Substitutions in a minibinder directed at KdsC

The binder covered a mostly helical surface of the bacterial enzyme 3-deoxy-D-manno-octulosonate 8-phosphate phosphatase (KdsC), where the N-terminal helix lay beside a segment near the C terminus. This surface offered aromatic side chains, exposed backbone groups and several charged residues. The binder, a 64-residue miniprotein, met it with two helices and an N-terminal loop. All structures and binding effects described here were computed, and none was measured.

Target sequence: MRYSEDAFLRAQKVKMIILDVDGVLTDGSVCVGAEGELFKTFNVRDGLGITLAQKEGIKTAIITGRESKMLAFRAKELKINAFYQNKKNKIPAYHELQAEFNLKPEEFAYIGDDLFDLAVMNDVGFPATVADATDEAKSVAIFESDFDGGHGAVRQIIEFILKAQGKWQDIVNRYMTIEAESKTNDTVSQ

Starting binder sequence: PAWLRAKTLQEFVRANQAFIDELEARVGGPERVDRLSEEDQEEYRRARERVEAAEEDFGITPDQ

Backbone model:
Amino acid sequence: MRYSEDAFLRAQKVKMIILDVDGVLTDGSVCVGAEGELFKTFNVRDGLGITLAQKEGIKTAIITGRESKMLAFRAKELKINAFYQNKKNKIPAYHELQAEFNLKPEEFAYIGDDLFDLAVMNDVGFPATVADATDEAKSVAIFESDFDGGHGAVRQIIEFILKAQGKWQDIVNRYMTIEAESKTNDTVSQ
Amino acid sequence: PAWLRAKTLQEFVRANQAFIDELEARVGGPERVDRLSEEDQEEYRRARERVEAAEEDFGITPDQ
Repeated sequence: MRYSEDAFLRAQKVKMIILDVDGVLTDGSVCVGAEGELFKTFNVRDGLGITLAQKEGIKTAIITGRESKMLAFRAKELKINAFYQNKKNKIPAYHELQAEFNLKPEEFAYIGDDLFDLAVMNDVGFPATVADATDEAKSVAIFESDFDGGHGAVRQIIEFILKAQGKWQDIVNRYMTIEAESKTNDTVSQ
Repeated sequence: PAWLRAKTLQEFVRANQAFIDELEARVGGPERVDRLSEEDQEEYRRARERVEAAEEDFGITPDQ
């Protein structure tokens, strides 16, 4: 993973993570049949990472230029706080998130991989990217994951944010003990 | 909190360490941190993790 010392300072301020889908939550493959989209493939480590961020009080949002029933199902399953489809220009949705959640740019992370992400990535406090992103997305990001989109990059970025906020060790400890597991009673999605 | 206003990683680490030291002093030493409220014990663990993460990644300690 590639990041500067400034990434720690910016990560601790994050209160919401905005996710692109294609090339971030997925590997960028578009599975198309004669009648439209057939399926999407998501990574379970990313799913758990998203759920863990939410349990620590970090909001999550998706802004995608596509419309997909499979994505809508996944967003509901992961309890994404705000879900925007058919948004080729991501700026209006990003502004709506700032207003709705009363958040400043420095309180956002944005995980993107391509040209459509650059405007929002340039404005947020914690722009992050995946290993197979375009050079332009990498140049804007302050954190670059070791993993490709759809292969755990989102999980790694979330882990970094939680570590910078000092929240990761308590999460690990909850999973390492039988007594802590039984106290949660919560169902955690992947 | 003071570490949210830090402009360098060194300031960030020192601010977290100062908070750790204050909580330890409140109860008479690090071995007595279990006497803090549950909320303060949680914040204590978080501050310690932030210091440890910065040291692990960049070799920065509160002594610098």

Each variant was compared with the parent sequence, meaning the best design available at that point.

(1) The binder was altered by Arg50→Leu, and its predicted grip on the target was greatly loosened. Arg50, in the second helix, had rested against target Ala164 and Gln165 and hydrogen-bonded to the Gln165 backbone. A leucine side chain could not supply that bond, but the variant had no reliable modelled placement, so the cause remained uncertain.

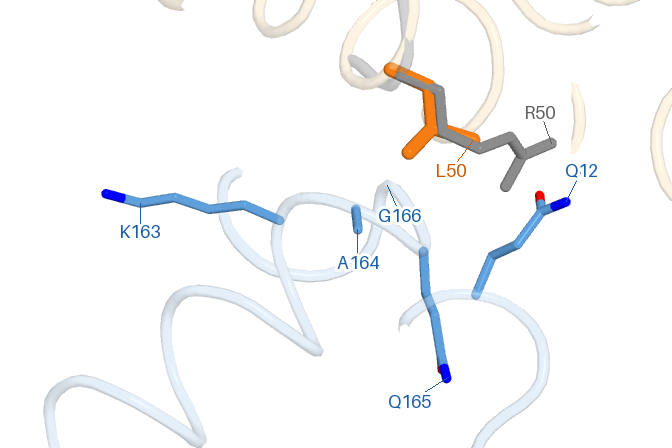
Arg50→Leu overlaid on the parent's pose near target Ala164 and Gln165, with the old side chain gray, the new one orange and target residues blue. These views use one predicted model apiece and draw its polar contacts as dashes; some don't hold up in repeat predictions, and the text doesn't count them.

(2) Leu9→Asn was predicted to weaken binding severely. In the first helix, binder Leu9 had packed against target Glu5 and Phe8. No dependable complex emerged with asparagine, whose polar amide was probably a poor cover for the aromatic ring.

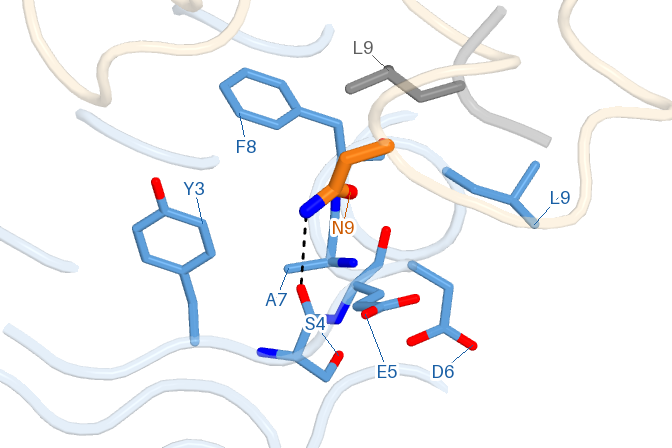
Leu9→Asn beside target Glu5, Phe8 and Leu9.

(3) With Phe58→Tyr, engagement with the target was expected to be impaired. Phe58, at the end of the second helix, had lain against target Tyr3, Ser4, Glu5 and Phe8. Tyrosine added only a hydroxyl, yet the binding geometry became uncertain, suggesting that this group lacked either room or a polar partner.

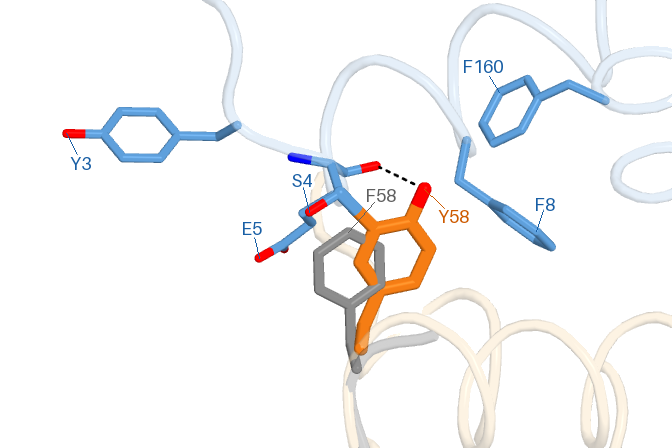
Phe58→Tyr among target Tyr3, Ser4, Glu5 and Phe8.

(4) Computed affinity after Ala54→Leu was sharply reduced. Ala54, in the second helix, had only grazed target Phe8, and the variant could not be positioned with confidence. The small alanine may have allowed a close approach of the helix that leucine obstructed.

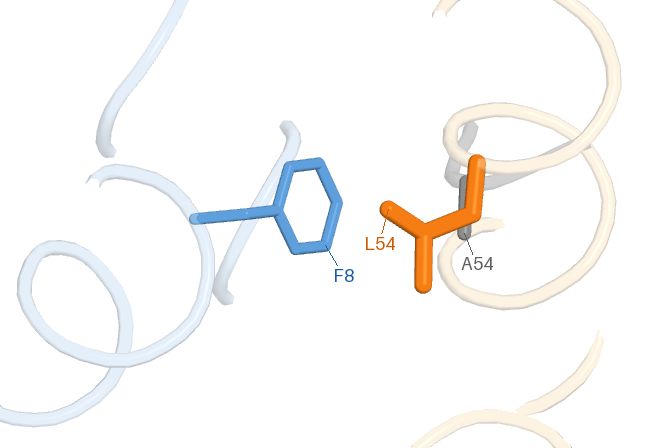
Ala54→Leu next to target Phe8.

(5) Modelling of Asp57→Lys suggested much poorer binding. Asp57, late in the second helix, had hydrogen-bonded to target Tyr3 and touched both Tyr3 and Phe8. The reversed charge may have been repelled by nearby target Lys163, although no trustworthy pose was available to confirm this.

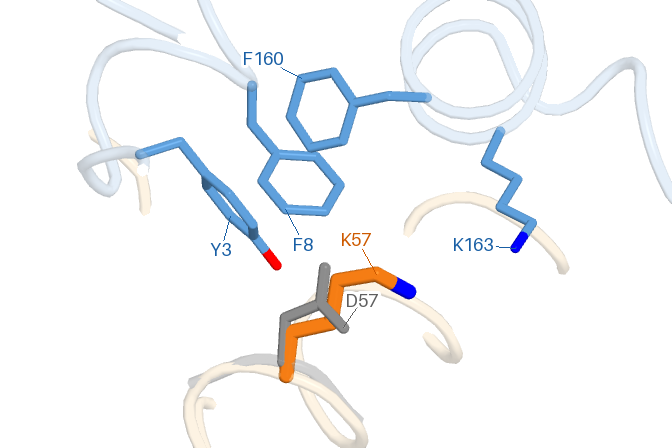
Asp57→Lys overlaid on the parent's pose near target Tyr3, Phe8 and Lys163.

(6) Introducing Arg50→Ser greatly loosened the binder's modelled hold and left its placement unresolved. Serine was probably too short to reproduce arginine's packing against target Ala164 and Gln165 or its bond to the backbone. Like leucine, it was not carried forward.

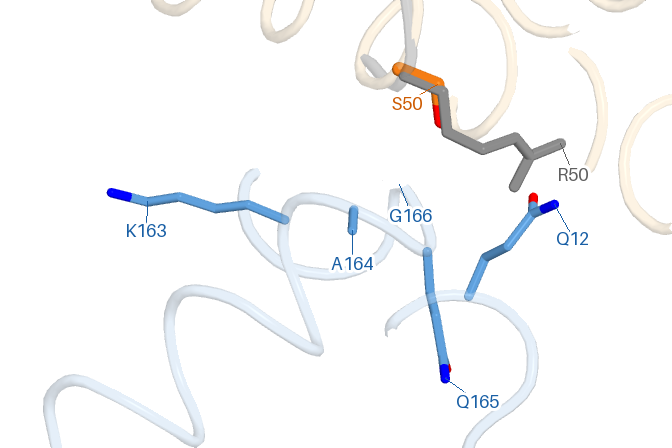
Arg50→Ser overlaid on the parent's pose near target Ala164, Gln165 and Gly166.

(7) Arg46→His was predicted to strengthen binding. Arg46, in the second helix, had formed a salt bridge with target Glu56 but had also sat close to the like charge of target Lys167. Histidine gave up the bridge, kept the packing against target Gly166 and Lys167, and hydrogen-bonded to target Asp170. Elsewhere, target Lys163 gained a contact with binder Ala53 and salt bridges with binder Glu56 and Asp57. Relief of repulsion by the largely neutral ring plausibly contributed, and His46 entered the parent sequence.

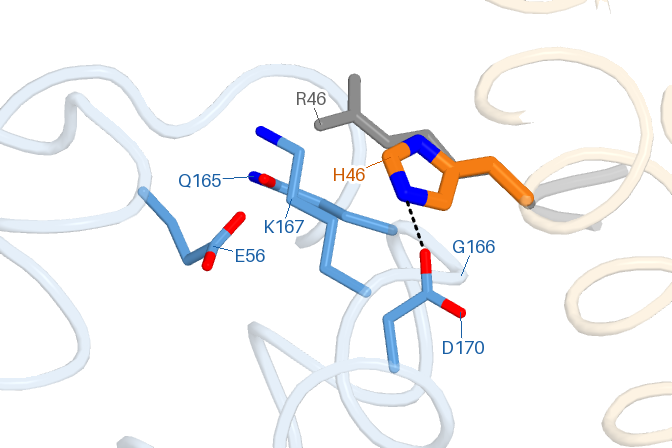
Arg46→His with target Glu56, Gly166, Lys167 and Asp170.

(8) On taking up Phe58→Gln, the binder was expected to engage the target far less well. The phenyl ring that had covered target Tyr3, Ser4, Glu5 and Phe8 was gone, and no convincing arrangement was found. Together with the tyrosine result, this pointed to a preference for a wholly nonpolar ring.

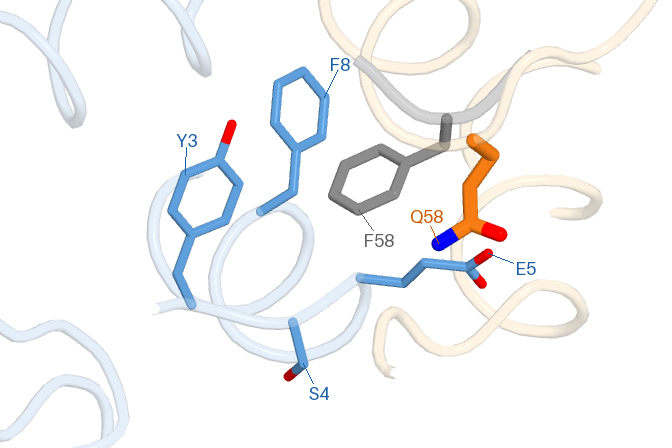
Phe58→Gln overlaid on the parent's pose near target Tyr3, Ser4, Glu5 and Phe8.

(9) Predicted affinity after Asp57→Leu was improved. Aspartate's hydrogen bond to target Tyr3 and salt bridge with target Lys163 gave way to leucine packing against target Phe8, and binder Glu56 also lost its bridge to Lys163. Covering the aromatic surface was apparently worth more than these polar interactions, which compete with water. Leu57 joined His46 in the parent sequence.

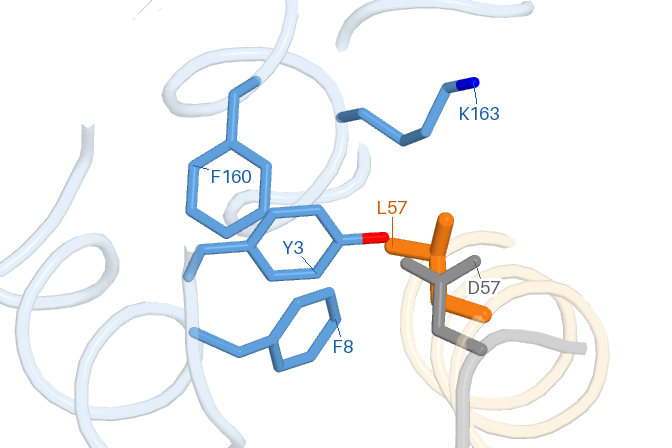
Asp57→Leu with target Tyr3, Phe8, Phe160 and Lys163.

(10) Calculations on Arg50→Gln indicated much poorer binding. Glutamine kept the packing and backbone bond at target Gln165, touched Gly166, and added hydrogen bonds to target Gln12 and the Ala164 backbone. Binder Ile60 reached target Glu5, while binder Leu4 and Ala54 lost their packing against target Gln12 and Phe8, respectively. The extra bonds brought no net benefit, and the contacts did not readily explain so large a decline.

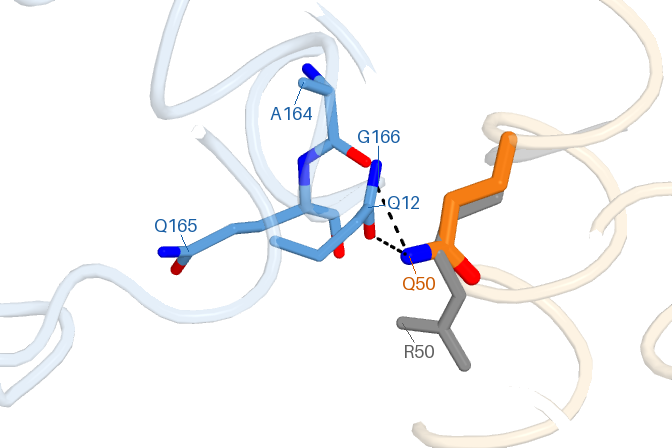
Arg50→Gln with target Gln12, Ala164, Gln165 and Gly166.

(11) The substitution His46→Asn loosened the predicted grip. Histidine had lain across target Gly166 and Lys167, whereas asparagine reached only Gly166. Since asparagine was also uncharged, histidine's value probably lay partly in the breadth of its ring, and it was retained.

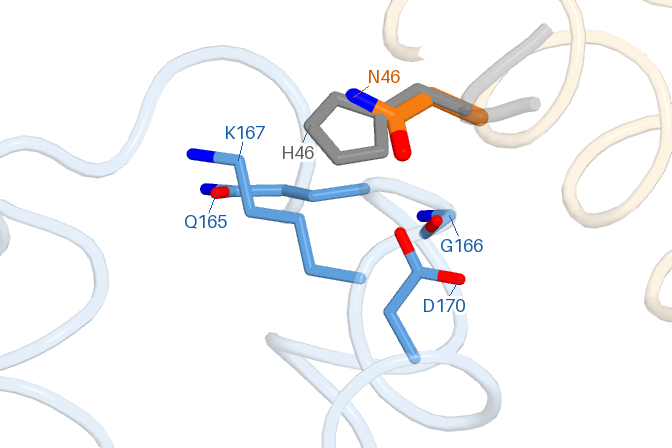
His46→Asn near target Gly166, Lys167 and Asp170.

(12) Arg50→Val was computed to weaken binding. Valine lost the hydrogen bond to the target Gln165 backbone and merely brushed target Phe8 and the stretch from Lys163 to Gly166. The packing of binder Leu4 and Ala54 was lost as it had been with glutamine, suggesting that arginine helped to seat the binder as a whole.

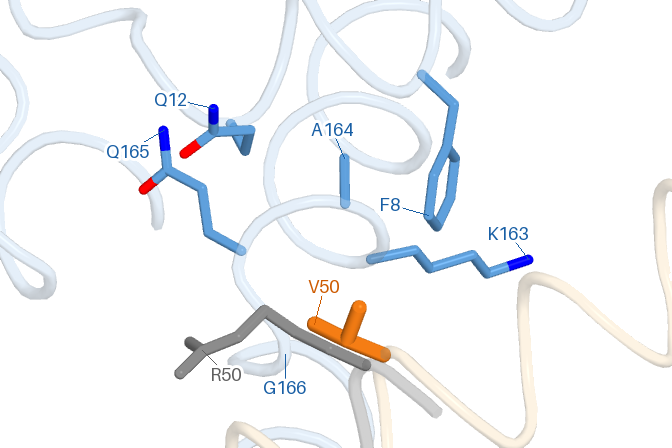
Arg50→Val with target Phe8 and Lys163 through Gly166.

(13) With Phe12→Val, modelled engagement was impaired. Phe12, in the first helix, had spanned target Phe8, Leu9 and Gln12, of which valine retained only Leu9. Binder Leu57 and Ile60 gained contacts with target Tyr3 and Glu5, respectively, while binder Ala54 lost its contact with Phe8. The likely shortcoming was that valine surrendered packing without offering a polar interaction in exchange.

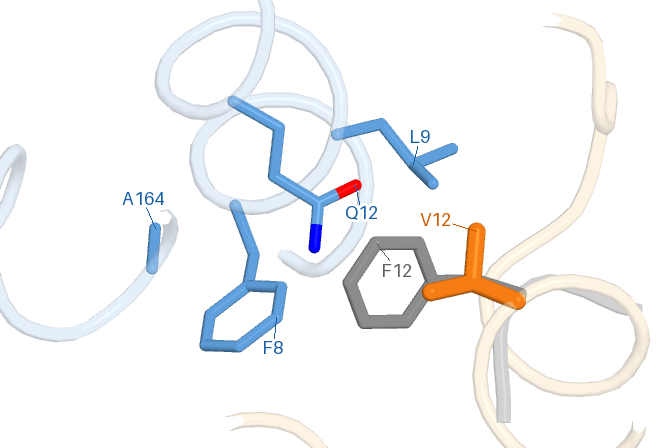
Phe12→Val facing target Phe8, Leu9 and Gln12.

(14) Expected affinity after Trp3→Ile was reduced. Trp3, in the N-terminal loop, had made no persistent target contact in the parent sequence, and isoleucine only skimmed target Gln12. Neighbouring binder Leu4, however, ceased to pack against Gln12, so tryptophan may have acted indirectly by shaping the loop.

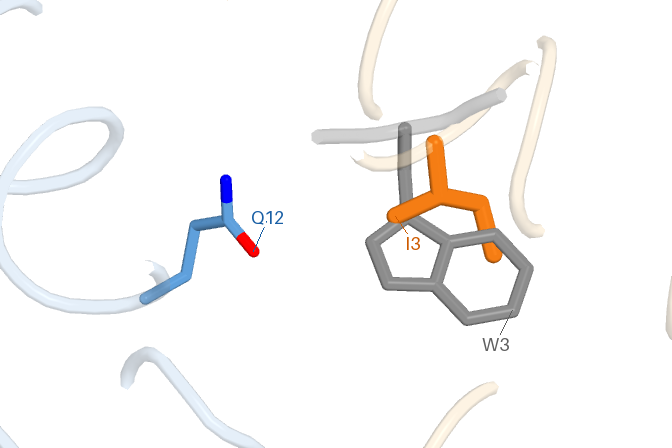
Trp3→Ile near target Gln12.

(15) Modelling of Leu4→Gln suggested essentially unchanged binding. Leucine's packing against target Gln12 was replaced by glancing contact with Gln12 and Lys13, and binder Glu49 gained a contact with target Asp170. This loop position appeared to tolerate a polar side chain, but with no clear advantage the parent sequence kept Leu4.

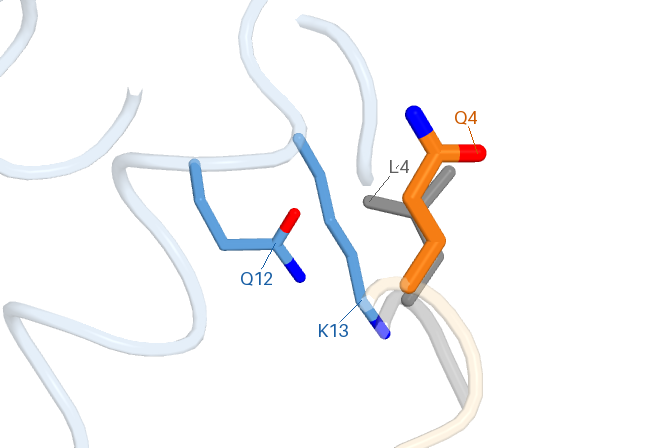
Leu4→Gln beside target Gln12 and Lys13.

(16) The binder was altered by Phe12→Asp, and its computed hold was greatly loosened. Aspartate left target Phe8, stayed against target Leu9 and hydrogen-bonded to target Gln12. Binder Ile60 gained a contact with target Glu5, and binder Leu4 lost its packing against Gln12. Partly burying a carboxylate without a salt bridge probably cost more than the hydrogen bond returned.

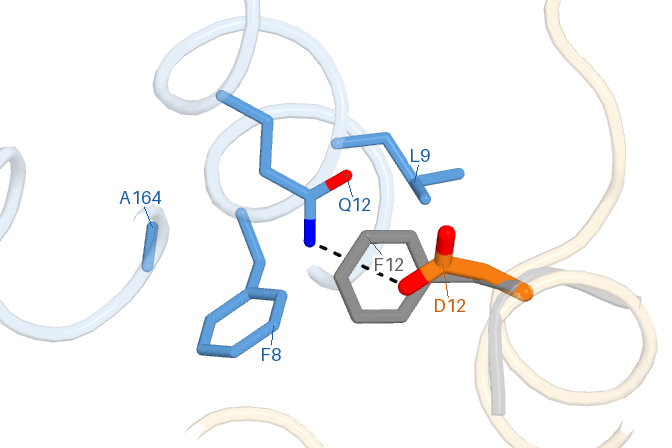
Phe12→Asp facing target Phe8, Leu9 and Gln12.

(17) Phe12→Asn was predicted to strengthen binding. Like aspartate, asparagine gave up target Phe8, packed against target Leu9 and hydrogen-bonded to target Gln12, but no contacts were lost elsewhere. The two side chains were nearly identical in shape, which implicated charge in their opposite outcomes. A neutral amide seemingly supplied the bond that valine could not, without the cost of burying an ion, and Asn12 was kept.

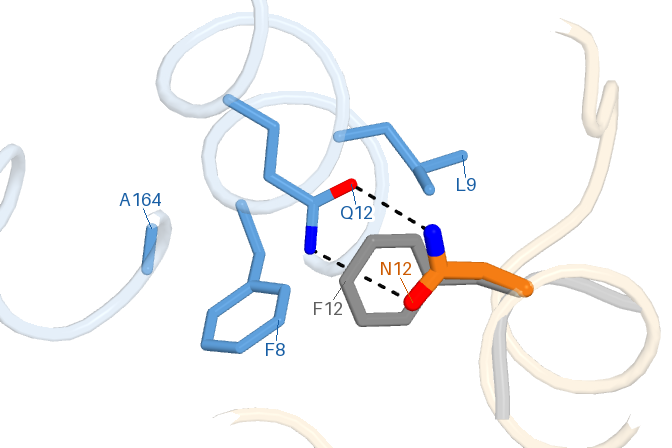
Phe12→Asn facing target Phe8, Leu9 and Gln12.

The best design overall carried Phe12→Asn/Arg46→His/Asp57→Leu. It was predicted to bind far better than the starting binder, and its interface was modelled with confidence.

Final binder sequence: PAWLRAKTLQENVRANQAFIDELEARVGGPERVDRLSEEDQEEYRHARERVEAAEELFGITPDQ

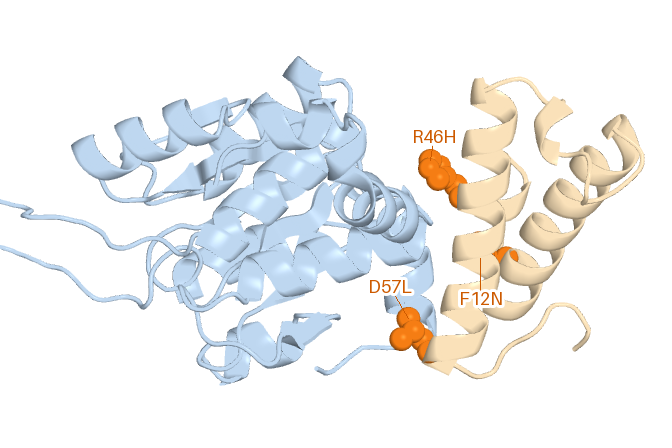
The final complex, with the target pale blue, the binder pale orange and the side chains that differ from the start shown as orange spheres.

Taken together, the predictions favored a close nonpolar cover over target Phe8 and Tyr3. Binder Leu9, Ala53, Ala54, Leu57 and Phe58 surrounded Phe8, and the last two also reached Tyr3. Fit appeared to matter as much as hydrophobicity, since position 54 preferred a small side chain and position 58 an unsubstituted ring. At the edge of this patch, position 12 did best with a neutral amide bonded to target Gln12.

Along the target segment from Gln165 to Asp170, the predictions favored arginine at binder position 50, bonded to the backbone, and histidine at position 46, lying over Gly166 and Lys167. Binder Glu49 bonded to the target Gln169 backbone and binder Arg45 paired with target Asp170, although neither was varied. In the binder's loop, tryptophan was preferred to isoleucine at position 3, while position 4 accepted glutamine. The predictions argued against replacing Arg50, adding bulk at position 54, placing polar groups at 9 or 58, using lysine at 57, and using valine or a negative charge at 12.